Designing an antibody Fv against the DUF2812 domain-containing protein from Myroides

Target, the Myroides DUF2812 domain-containing protein: MQCTLKDISTEDWNTILTFLRKNKWTVIKQYPLLAFDKGIDQDYYHLKKENTIIKMDWCNWFEGEITADSLIIEWLLSELKFTYLSS

Starting Fv, with heavy chain (HC) and light chain (LC) each numbered sequentially: VH: QVQLVQSGPEVKKPGASVKVSCKASGYTFNNYGISWVRQAPGQGLEWLGWIIVAVGPTNYAQKFQGRVTMTTDTSTSTASMELRSLRSDDTAVYYCARYSSKSVDENGNRIAFFFDPWGQGTLVTVSS VL: DIQMTQSPVSLSASVGDRVTITCRASQSVRSRLNWYQQKPGRAPKLLIYYASILHTGGPSRFSGRGSETEFSLTISSLQPEDFATYYCQQSYLFPRTFGQGTKLEIK

Here is the predicted structure of the unmutated complex.
Amino acid sequence: MQCTLKDISTEDWNTILTFLRKNKWTVIKQYPLLAFDKGIDQDYYHLKKENTIIKMDWCNWFEGEITADSLIIEWLLSELKFTYLSS
Amino acid sequence: QVQLVQSGPEVKKPGASVKVSCKASGYTFNNYGISWVRQAPGQGLEWLGWIIVAVGPTNYAQKFQGRVTMTTDTSTSTASMELRSLRSDDTAVYYCARYSSKSVDENGNRIAFFFDPWGQGTLVTVSS
Amino acid sequence: DIQMTQSPVSLSASVGDRVTITCRASQSVRSRLNWYQQKPGRAPKLLIYYASILHTGGPSRFSGRGSETEFSLTISSLQPEDFATYYCQQSYLFPRTFGQGTKLEIK
Repeated sequence: MQCTLKDISTEDWNTILTFLRKNKWTVIKQYPLLAFDKGIDQDYYHLKKENTIIKMDWCNWFEGEITADSLIIEWLLSELKFTYLSS
Repeated sequence: QVQLVQSGPEVKKPGASVKVSCKASGYTFNNYGISWVRQAPGQGLEWLGWIIVAVGPTNYAQKFQGRVTMTTDTSTSTASMELRSLRSDDTAVYYCARYSSKSVDENGNRIAFFFDPWGQGTLVTVSS
Repeated sequence: DIQMTQSPVSLSASVGDRVTITCRASQSVRSRLNWYQQKPGRAPKLLIYYASILHTGGPSRFSGRGSETEFSLTISSLQPEDFATYYCQQSYLFPRTFGQGTKLEIK
């Protein structure tokens, strides 16, 4: 079941991104590399492994979000020992 | 109907390894996780770890880290748990259970996680 | 790890009685608390999830309540088939942990 984890700190959001890339998740779409405001006002990454997709979104106002299957989110939080929960 | 069927009982000596299998049917195996839970005779329930079928990497309880390996085979819809370096206090019934999630509100902001269904259990006896 | 403590450890009651079993967590688990029923020689069976939601097919005489650290399971009118051991289980943090169980015996 798809869900969105919100209010992820910028530091933790970047940690998740790095973790996914090290664990063979492929970036299939991202905020344009040459955009002036990339990583300043907003950013996003879509990552894929097998038939599973994780969407990562960030902006300066609300910081990080992750949209994925609920089990994938549980796996990420468990691996990185984060305590974020959708409620 | 959703069902998990486990391999038969095992008798092992201390120091050996055991592999318990769990065959799933009646649902899309790749959309769920599999957890392993054990129960020593007359005792309560103890979680060993889980695996997400679609992703692969597993999460083990620290007590079993280094001694347990959990795997899946999507072509046969089968999960397996191997416990190594067995001791007499590893004597227990070992259960597989589907690790499931469910939204508890209309917006998906509240999510429940639980074990349903469970396999029938596999008795592993470790004796000298 | 989050320790789950159930009380009582065992309980005897008569058919028709109202029975309440409690579960306490060593830290907040919000509402991510499940109850399982296990009959002798059988696998556990999901009864209640998310503190208070009755699993599909469960008898309406079972109800759960609580949040954070204090939870209870109530059987409004005990039936002979309710003889079992009941376990609470938190699904807030890993590792997942269970209470030690409450054995319900019918007089």

All structures and outcomes here come from comparing computer predictions, and none has been measured.

Design 1. What happens with LC R30D in CDR-L1 and LC F94L in CDR-L3? Result: Predicted affinity falls, and the starting Fv remains the current lead. LC R30 only grazes target S87, while LC F94 rests against target E74 and S78. The changes reverse a charge and remove an aromatic ring. The new Fv cannot be placed reliably on the target, so there are no contacts to show which change matters.

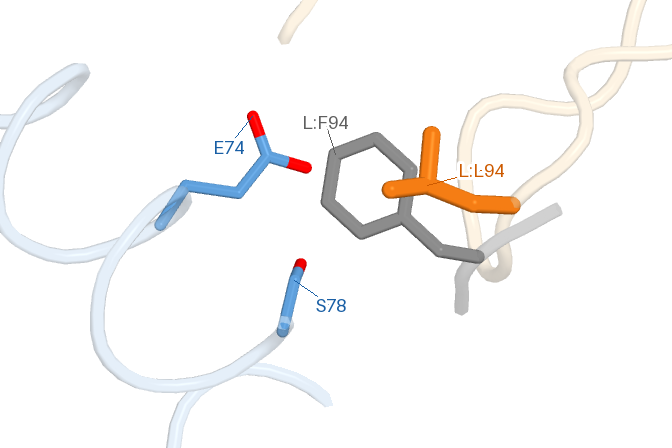
LC F94L beside target E74 and S78, with the old side chain gray, the new one orange and target residues blue. Here and below, any dashes link polar atoms that lie close in one sampled model; the text follows the consensus of the predictions, so the two can differ.

Design 2. How do HC R110K in CDR-H3 and LC R32N in CDR-L1 fare together? Result: The pair comes out behind in the prediction. HC R110 lies against target S87, whereas lysine finds no consistent partner. LC R32 forms a salt bridge with target E74 and touches L85, but the shorter, neutral asparagine merely brushes S86. Losing that bridge may contribute, even though HC Y99 gains a hydrogen bond to target E74.

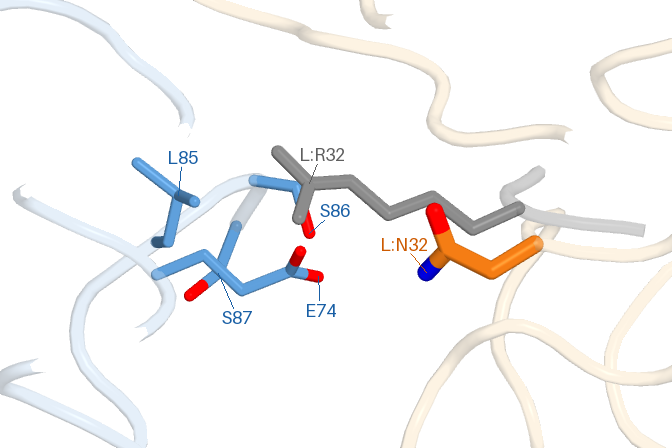
LC R32N with target E74, L85, S86 and S87.

Design 3. What does LC F94H do in the starting Fv? Result: Predicted affinity holds about level, and the change is not kept. Phenylalanine leans on target E74 and S78, while the smaller, polar histidine ring hydrogen-bonds to S78. Elsewhere, HC V55 trades target I72 for K49. The gains and losses appear to balance.

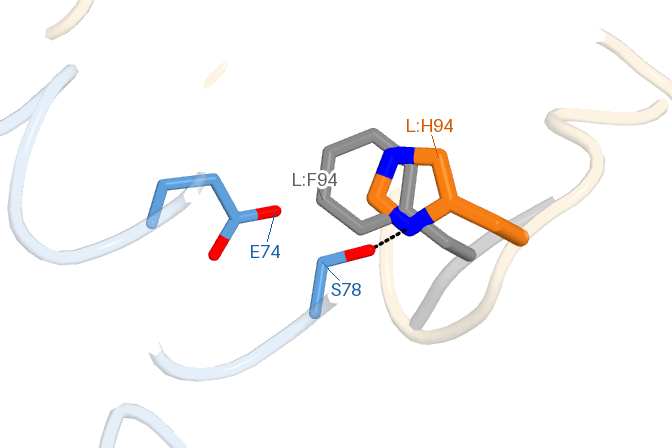
LC F94H with target E74 and S78.

Design 4. What follows from HC Y99D in CDR-H3? Result: The change is computed to be strongly unfavorable. The tyrosine sits against L71, a hydrophobic residue on a target helix. With aspartate, no dependable binding arrangement emerges. A likely reason is the cost of bringing a charged group, which prefers water, next to a leucine.

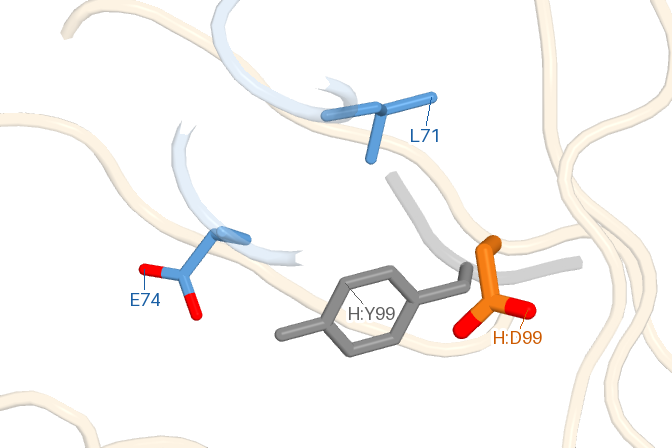
HC Y99D with target L71 and E74.

Design 5. Where do HC S101M in CDR-H3 and LC R96E in CDR-L3 leave the Fv? Result: Predicted affinity falls steeply. In the current lead, HC S101 hydrogen-bonds to target S70, and LC R96 forms a salt bridge with target E74. Methionine lacks the hydroxyl, and glutamate would set one acid against another. Either could be damaging, but the modelled complex is too uncertain to show new contacts.

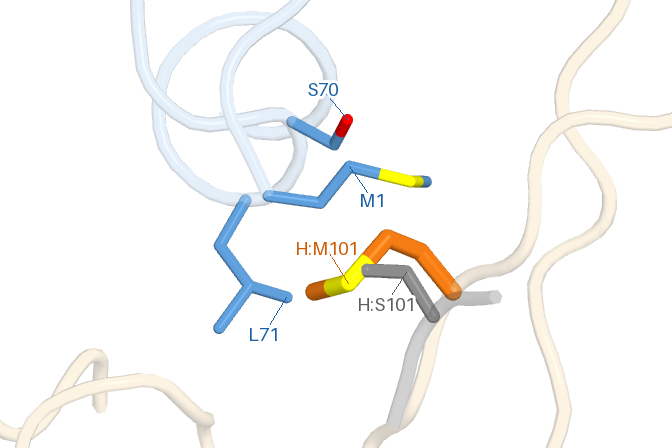
HC S101M with target M1, S70 and L71.

Design 6. What is the effect of HC N59D in CDR-H2 with HC F113Y in CDR-H3? Result: The combination is computed to be unfavorable. HC N59 hydrogen-bonds to target S78 and E79. Aspartate keeps the S78 bond but puts a negative charge near E79. HC Y113 retains the ring contacts with target S70, L71 and E74 and adds a hydrogen bond to the S70 backbone. Repulsion may outweigh that addition, though neither change is tested alone.

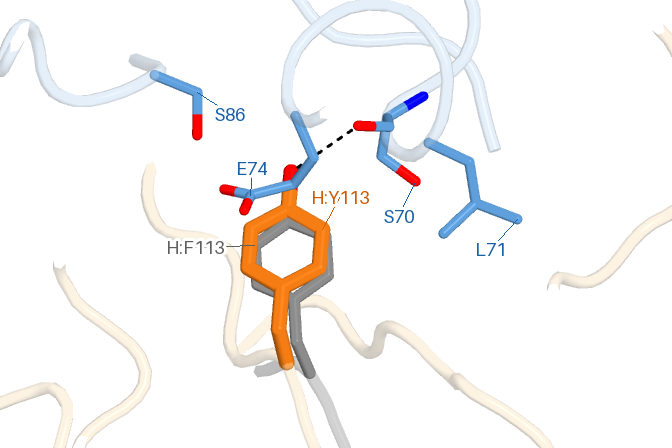
HC F113Y with target S70, L71, E74 and S86.

Design 7. How does the Fv respond to HC P57G in CDR-H2 with HC R110K? Result: Predicted affinity rises, and this design becomes the current lead. HC P57 rests on target W75 and HC R110 on target S87, but their replacements hardly reach those partners. HC V55 gains contact with target K49, and HC N59 touches target S78 without its former hydrogen bond. These contacts do not readily explain the gain. Replacing rigid proline with flexible glycine may let the loop settle differently.

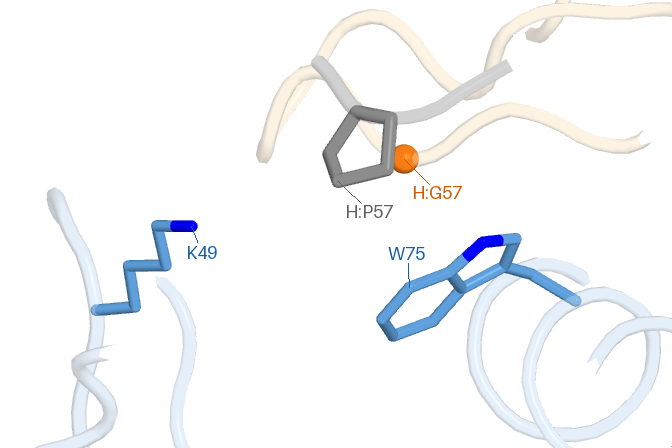
HC P57G with target K49 and W75.

Design 8. What happens with HC I52W in CDR-H2? Result: The design comes out far behind in the prediction. Isoleucine fits against the hydrophobic patch formed by target L71, I72 and W75. With tryptophan, the Fv finds no convincing position on the target. The new side chain is also hydrophobic, so its much greater bulk is the probable difficulty.

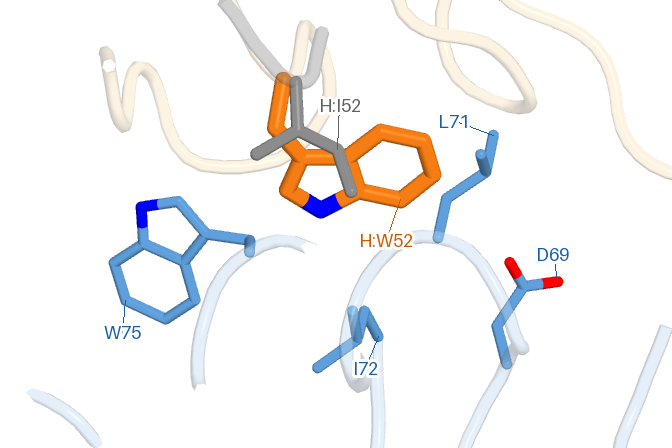
HC I52W with target D69, L71, I72 and W75.

Design 9. What do HC Y32F in CDR-H1 and LC Y92V in CDR-L3 do together? Result: The pair is computed to be roughly neutral and is not carried forward. HC position 32 only skims target L71, with or without its hydroxyl. Valine at LC 92 preserves the tyrosine's contact with target L85, which LC R30 now also meets. This suggests that a small nonpolar side chain can stand in for the ring.

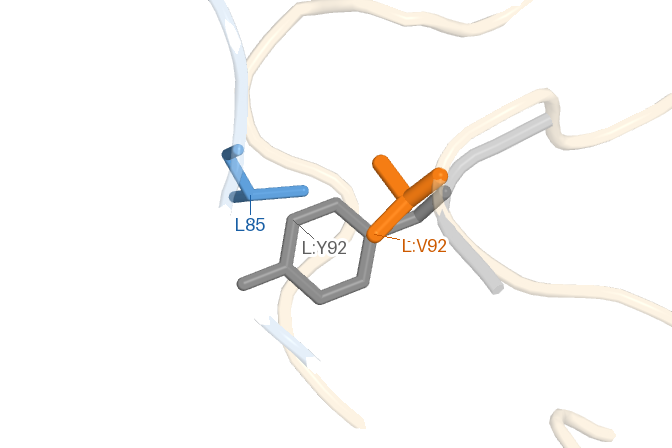
LC Y92V with target L85.

Design 10. How does HC Y99V with LC I53T in CDR-L2 compare with the current lead? Result: Predicted affinity is about the same, and the lead stands. In the lead, HC Y99 touches target L71 and hydrogen-bonds to E74, whereas valine scarcely reaches L71. Neither residue at LC 53 holds a contact with the target. HC W50 and I52 lose target W75, while HC V55 picks it up and HC N59 regains its bond to target S78. That rearrangement may compensate for the missing tyrosine.

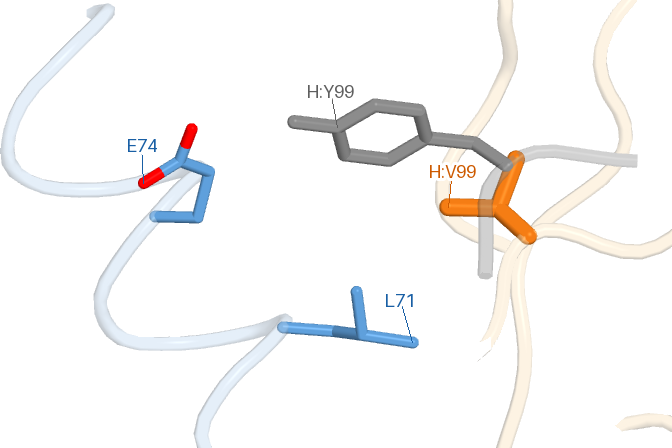
HC Y99V with target L71 and E74.

Design 11. What comes of HC G57A with HC I111V in CDR-H3? Result: The design comes out about even in the prediction, so neither change is kept. Alanine's methyl group restores contact with target W75. At HC 111, isoleucine meets target C3 and S70, while valine meets M1 instead. HC N59 also gains hydrogen bonds to target S78 and E79, a reminder that new contacts need not bring a net gain.

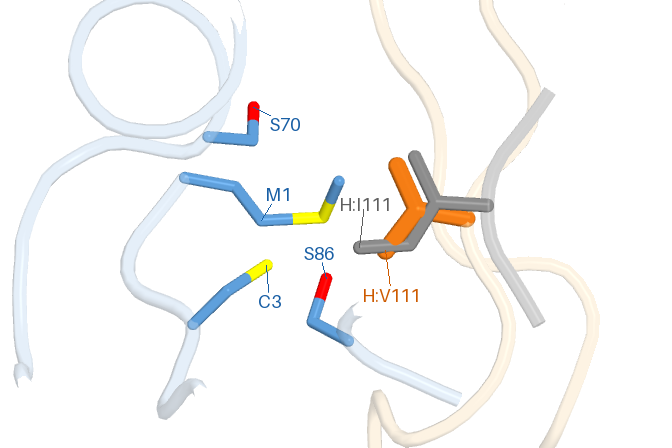
HC I111V with target M1, C3, S70 and S86.

Design 12. What does LC F94H do with HC G57 and K110 now in place? Result: The change is computed to be favorable and joins the current lead. Phenylalanine lies against target E74 and S78, while histidine here only grazes E74. Across the interface, HC W50 and N59 gain interactions with target S78, and HC V55 shifts from target K49 and T52 to W75. The benefit may therefore be indirect. The same change is neutral in design 3, so its predicted value depends on the surrounding sequence.

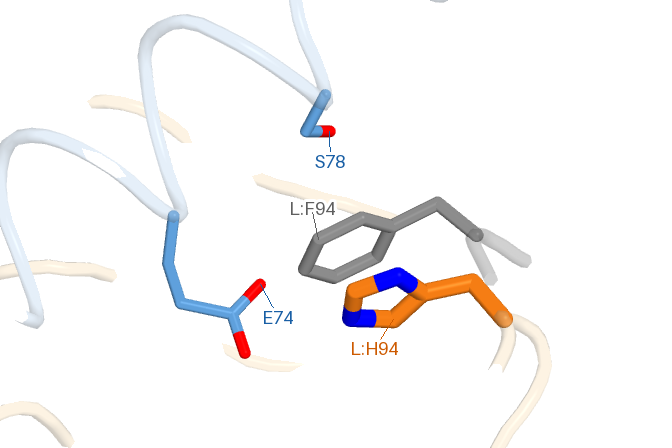
LC F94H with target E74 and S78.

Design 13. How does HC N31S in CDR-H1 fare? Result: Predicted affinity is essentially unchanged, and the lead keeps asparagine. HC N31 makes only glancing contact with target D69 and L71, and serine just skims L71. A position on the rim seems to have little to gain or lose from swapping small polar residues.

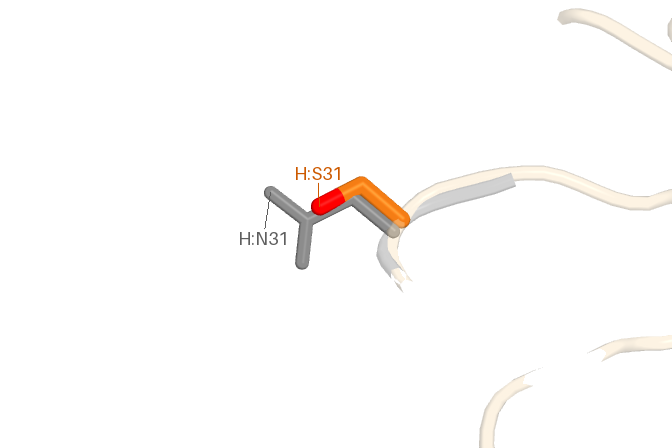
HC N31S, with no target residue near enough to be drawn.

Design 14. What is the effect of HC V55I in CDR-H2? Result: It roughly ties with the current lead in the prediction and is set aside. Valine nestles against target W25, I72 and W75, and the longer isoleucine also reaches T52. Meanwhile, HC I52 loses target W75 and HC I111 loses target C3, which may cancel the extra reach.

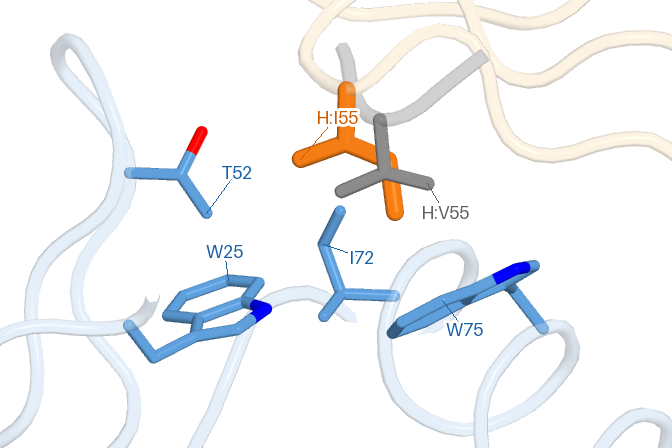
HC V55I with target W25, T52, I72 and W75.

Design 15. Where does HC Y99L leave the Fv? Result: Predicted affinity falls. Leucine keeps the contact with target L71 but cannot supply tyrosine's hydrogen bond to E74, and HC W50 loses target S78. The missing bond is unlikely to be the whole explanation, since valine also lacks it in the neutral design 10. Side-chain shape and the response of neighboring residues may matter too.

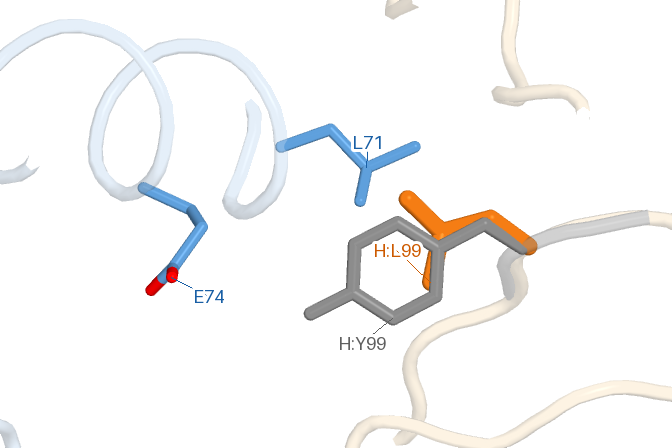
HC Y99L with target L71 and E74.

Design 16. What follows from HC V55P with LC R32S? Result: The pair comes out behind in the prediction. Proline keeps valine's contact with target W75 but gives up W25 and I72. In this lead, LC R32 hydrogen-bonds to target S86 and to the backbone of S86 and S87, whereas the short serine only brushes S86. Both changes thin out the interface, and either could account for the decline.

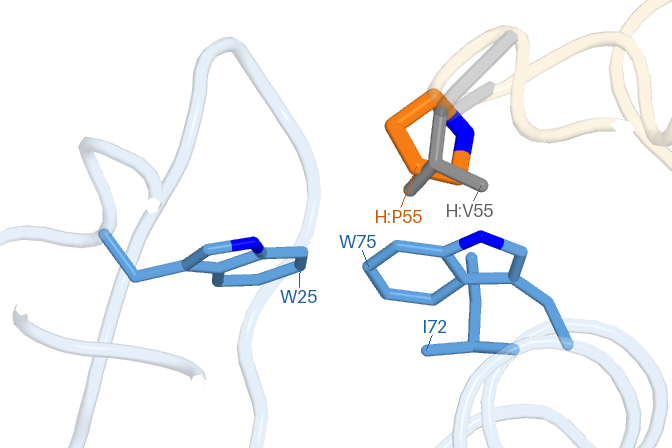
HC V55P with target W25, I72 and W75.

Design 17. How do HC I52V and LC Y92F fare together? Result: Predicted affinity rises, and both changes enter the current lead. HC I52 touches target L71 and W75, yet the smaller valine reaches I72 as well. LC Y92 hardly meets target L85, while phenylalanine, lacking the hydroxyl, settles against it. A closer nonpolar fit may outweigh the lost hydrogen bond between HC Y99 and target E74, though the credit cannot be divided between the changes.

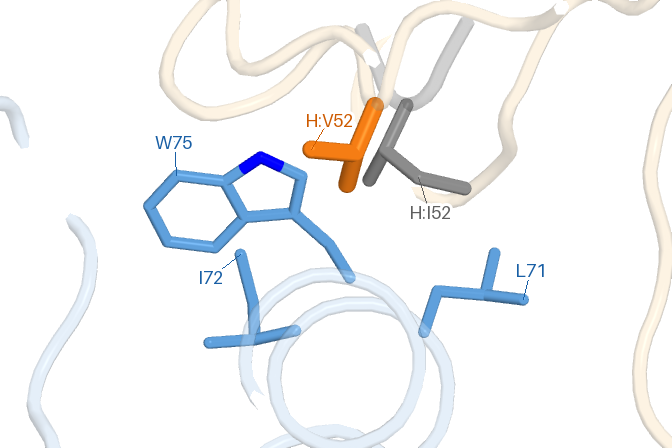
HC I52V with target L71, I72 and W75.

Design 18. What happens with HC V52L and, in CDR-H3, HC S103D? Result: The pair is computed to be strongly unfavorable. Like valine, leucine touches target L71, I72 and W75, and aspartate keeps serine's contact with target M1. HC W50 loses target L71, while HC Y99 and LC H94 gain hydrogen bonds to target E74. These contacts do not explain so large a drop. Leucine's different branching or a poorly accommodated negative charge could be responsible.

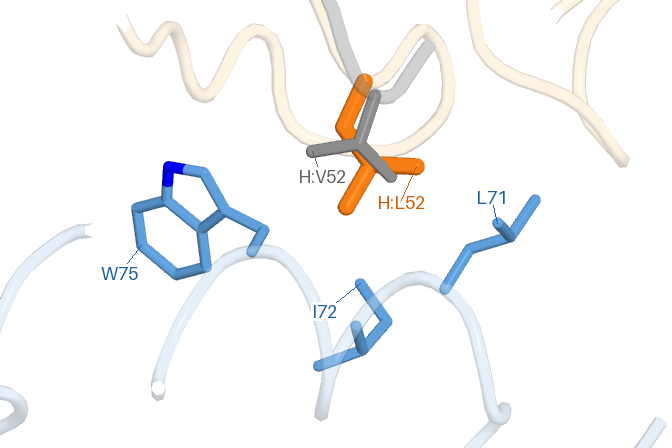
HC V52L with target L71, I72 and W75.

The best overall is design 17, which comes out far ahead of the starting Fv in the prediction and has a confidently modelled interface. It carries HC I52V, P57G and R110K, together with LC Y92F and F94H.

Its sequence: VH: QVQLVQSGPEVKKPGASVKVSCKASGYTFNNYGISWVRQAPGQGLEWLGWIVVAVGGTNYAQKFQGRVTMTTDTSTSTASMELRSLRSDDTAVYYCARYSSKSVDENGNKIAFFFDPWGQGTLVTVSS VL: DIQMTQSPVSLSASVGDRVTITCRASQSVRSRLNWYQQKPGRAPKLLIYYASILHTGGPSRFSGRGSETEFSLTISSLQPEDFATYYCQQSFLHPRTFGQGTKLEIK

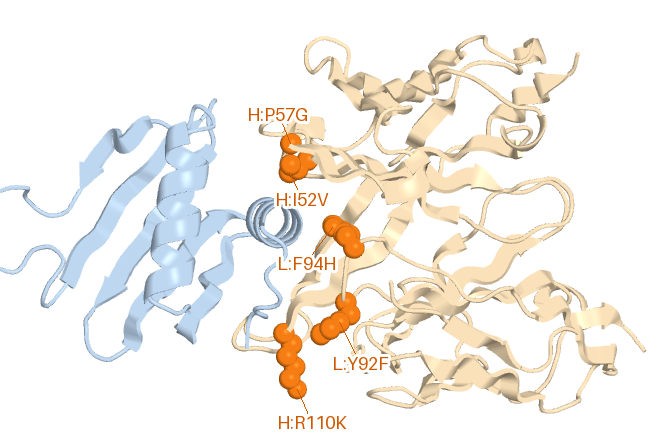
The whole final complex, with the target pale blue, the binder pale orange and side chains that differ from the start as orange spheres.

The predictions favor a binder that covers the target's helical patch of L71, I72 and W75 with well-fitted hydrophobic side chains. HC W50, V52, V55, Y99 and F113 carry this contact. Compact, beta-branched residues suit HC 52 and 55, and glycine or alanine suits HC 57. Target L85 offers a further nonpolar contact, met by phenylalanine at LC 92.

Around this core, the predictions favor matched polar partners: positively charged LC R96 for target E74, the small hydroxyl of HC S101 for target S70, neutral HC N59 for target E79, and LC H94 for target S78. The backbones of HC T58 and N109 add hydrogen bonds to target W75 and S87, respectively.

The clearest things to avoid, each predicted from a single change, are tryptophan at HC 52 and aspartate or leucine at HC 99. With less certainty, the paired changes argue against acids facing target E74 or E79, shortening LC R32, and combining HC L52 with HC D103.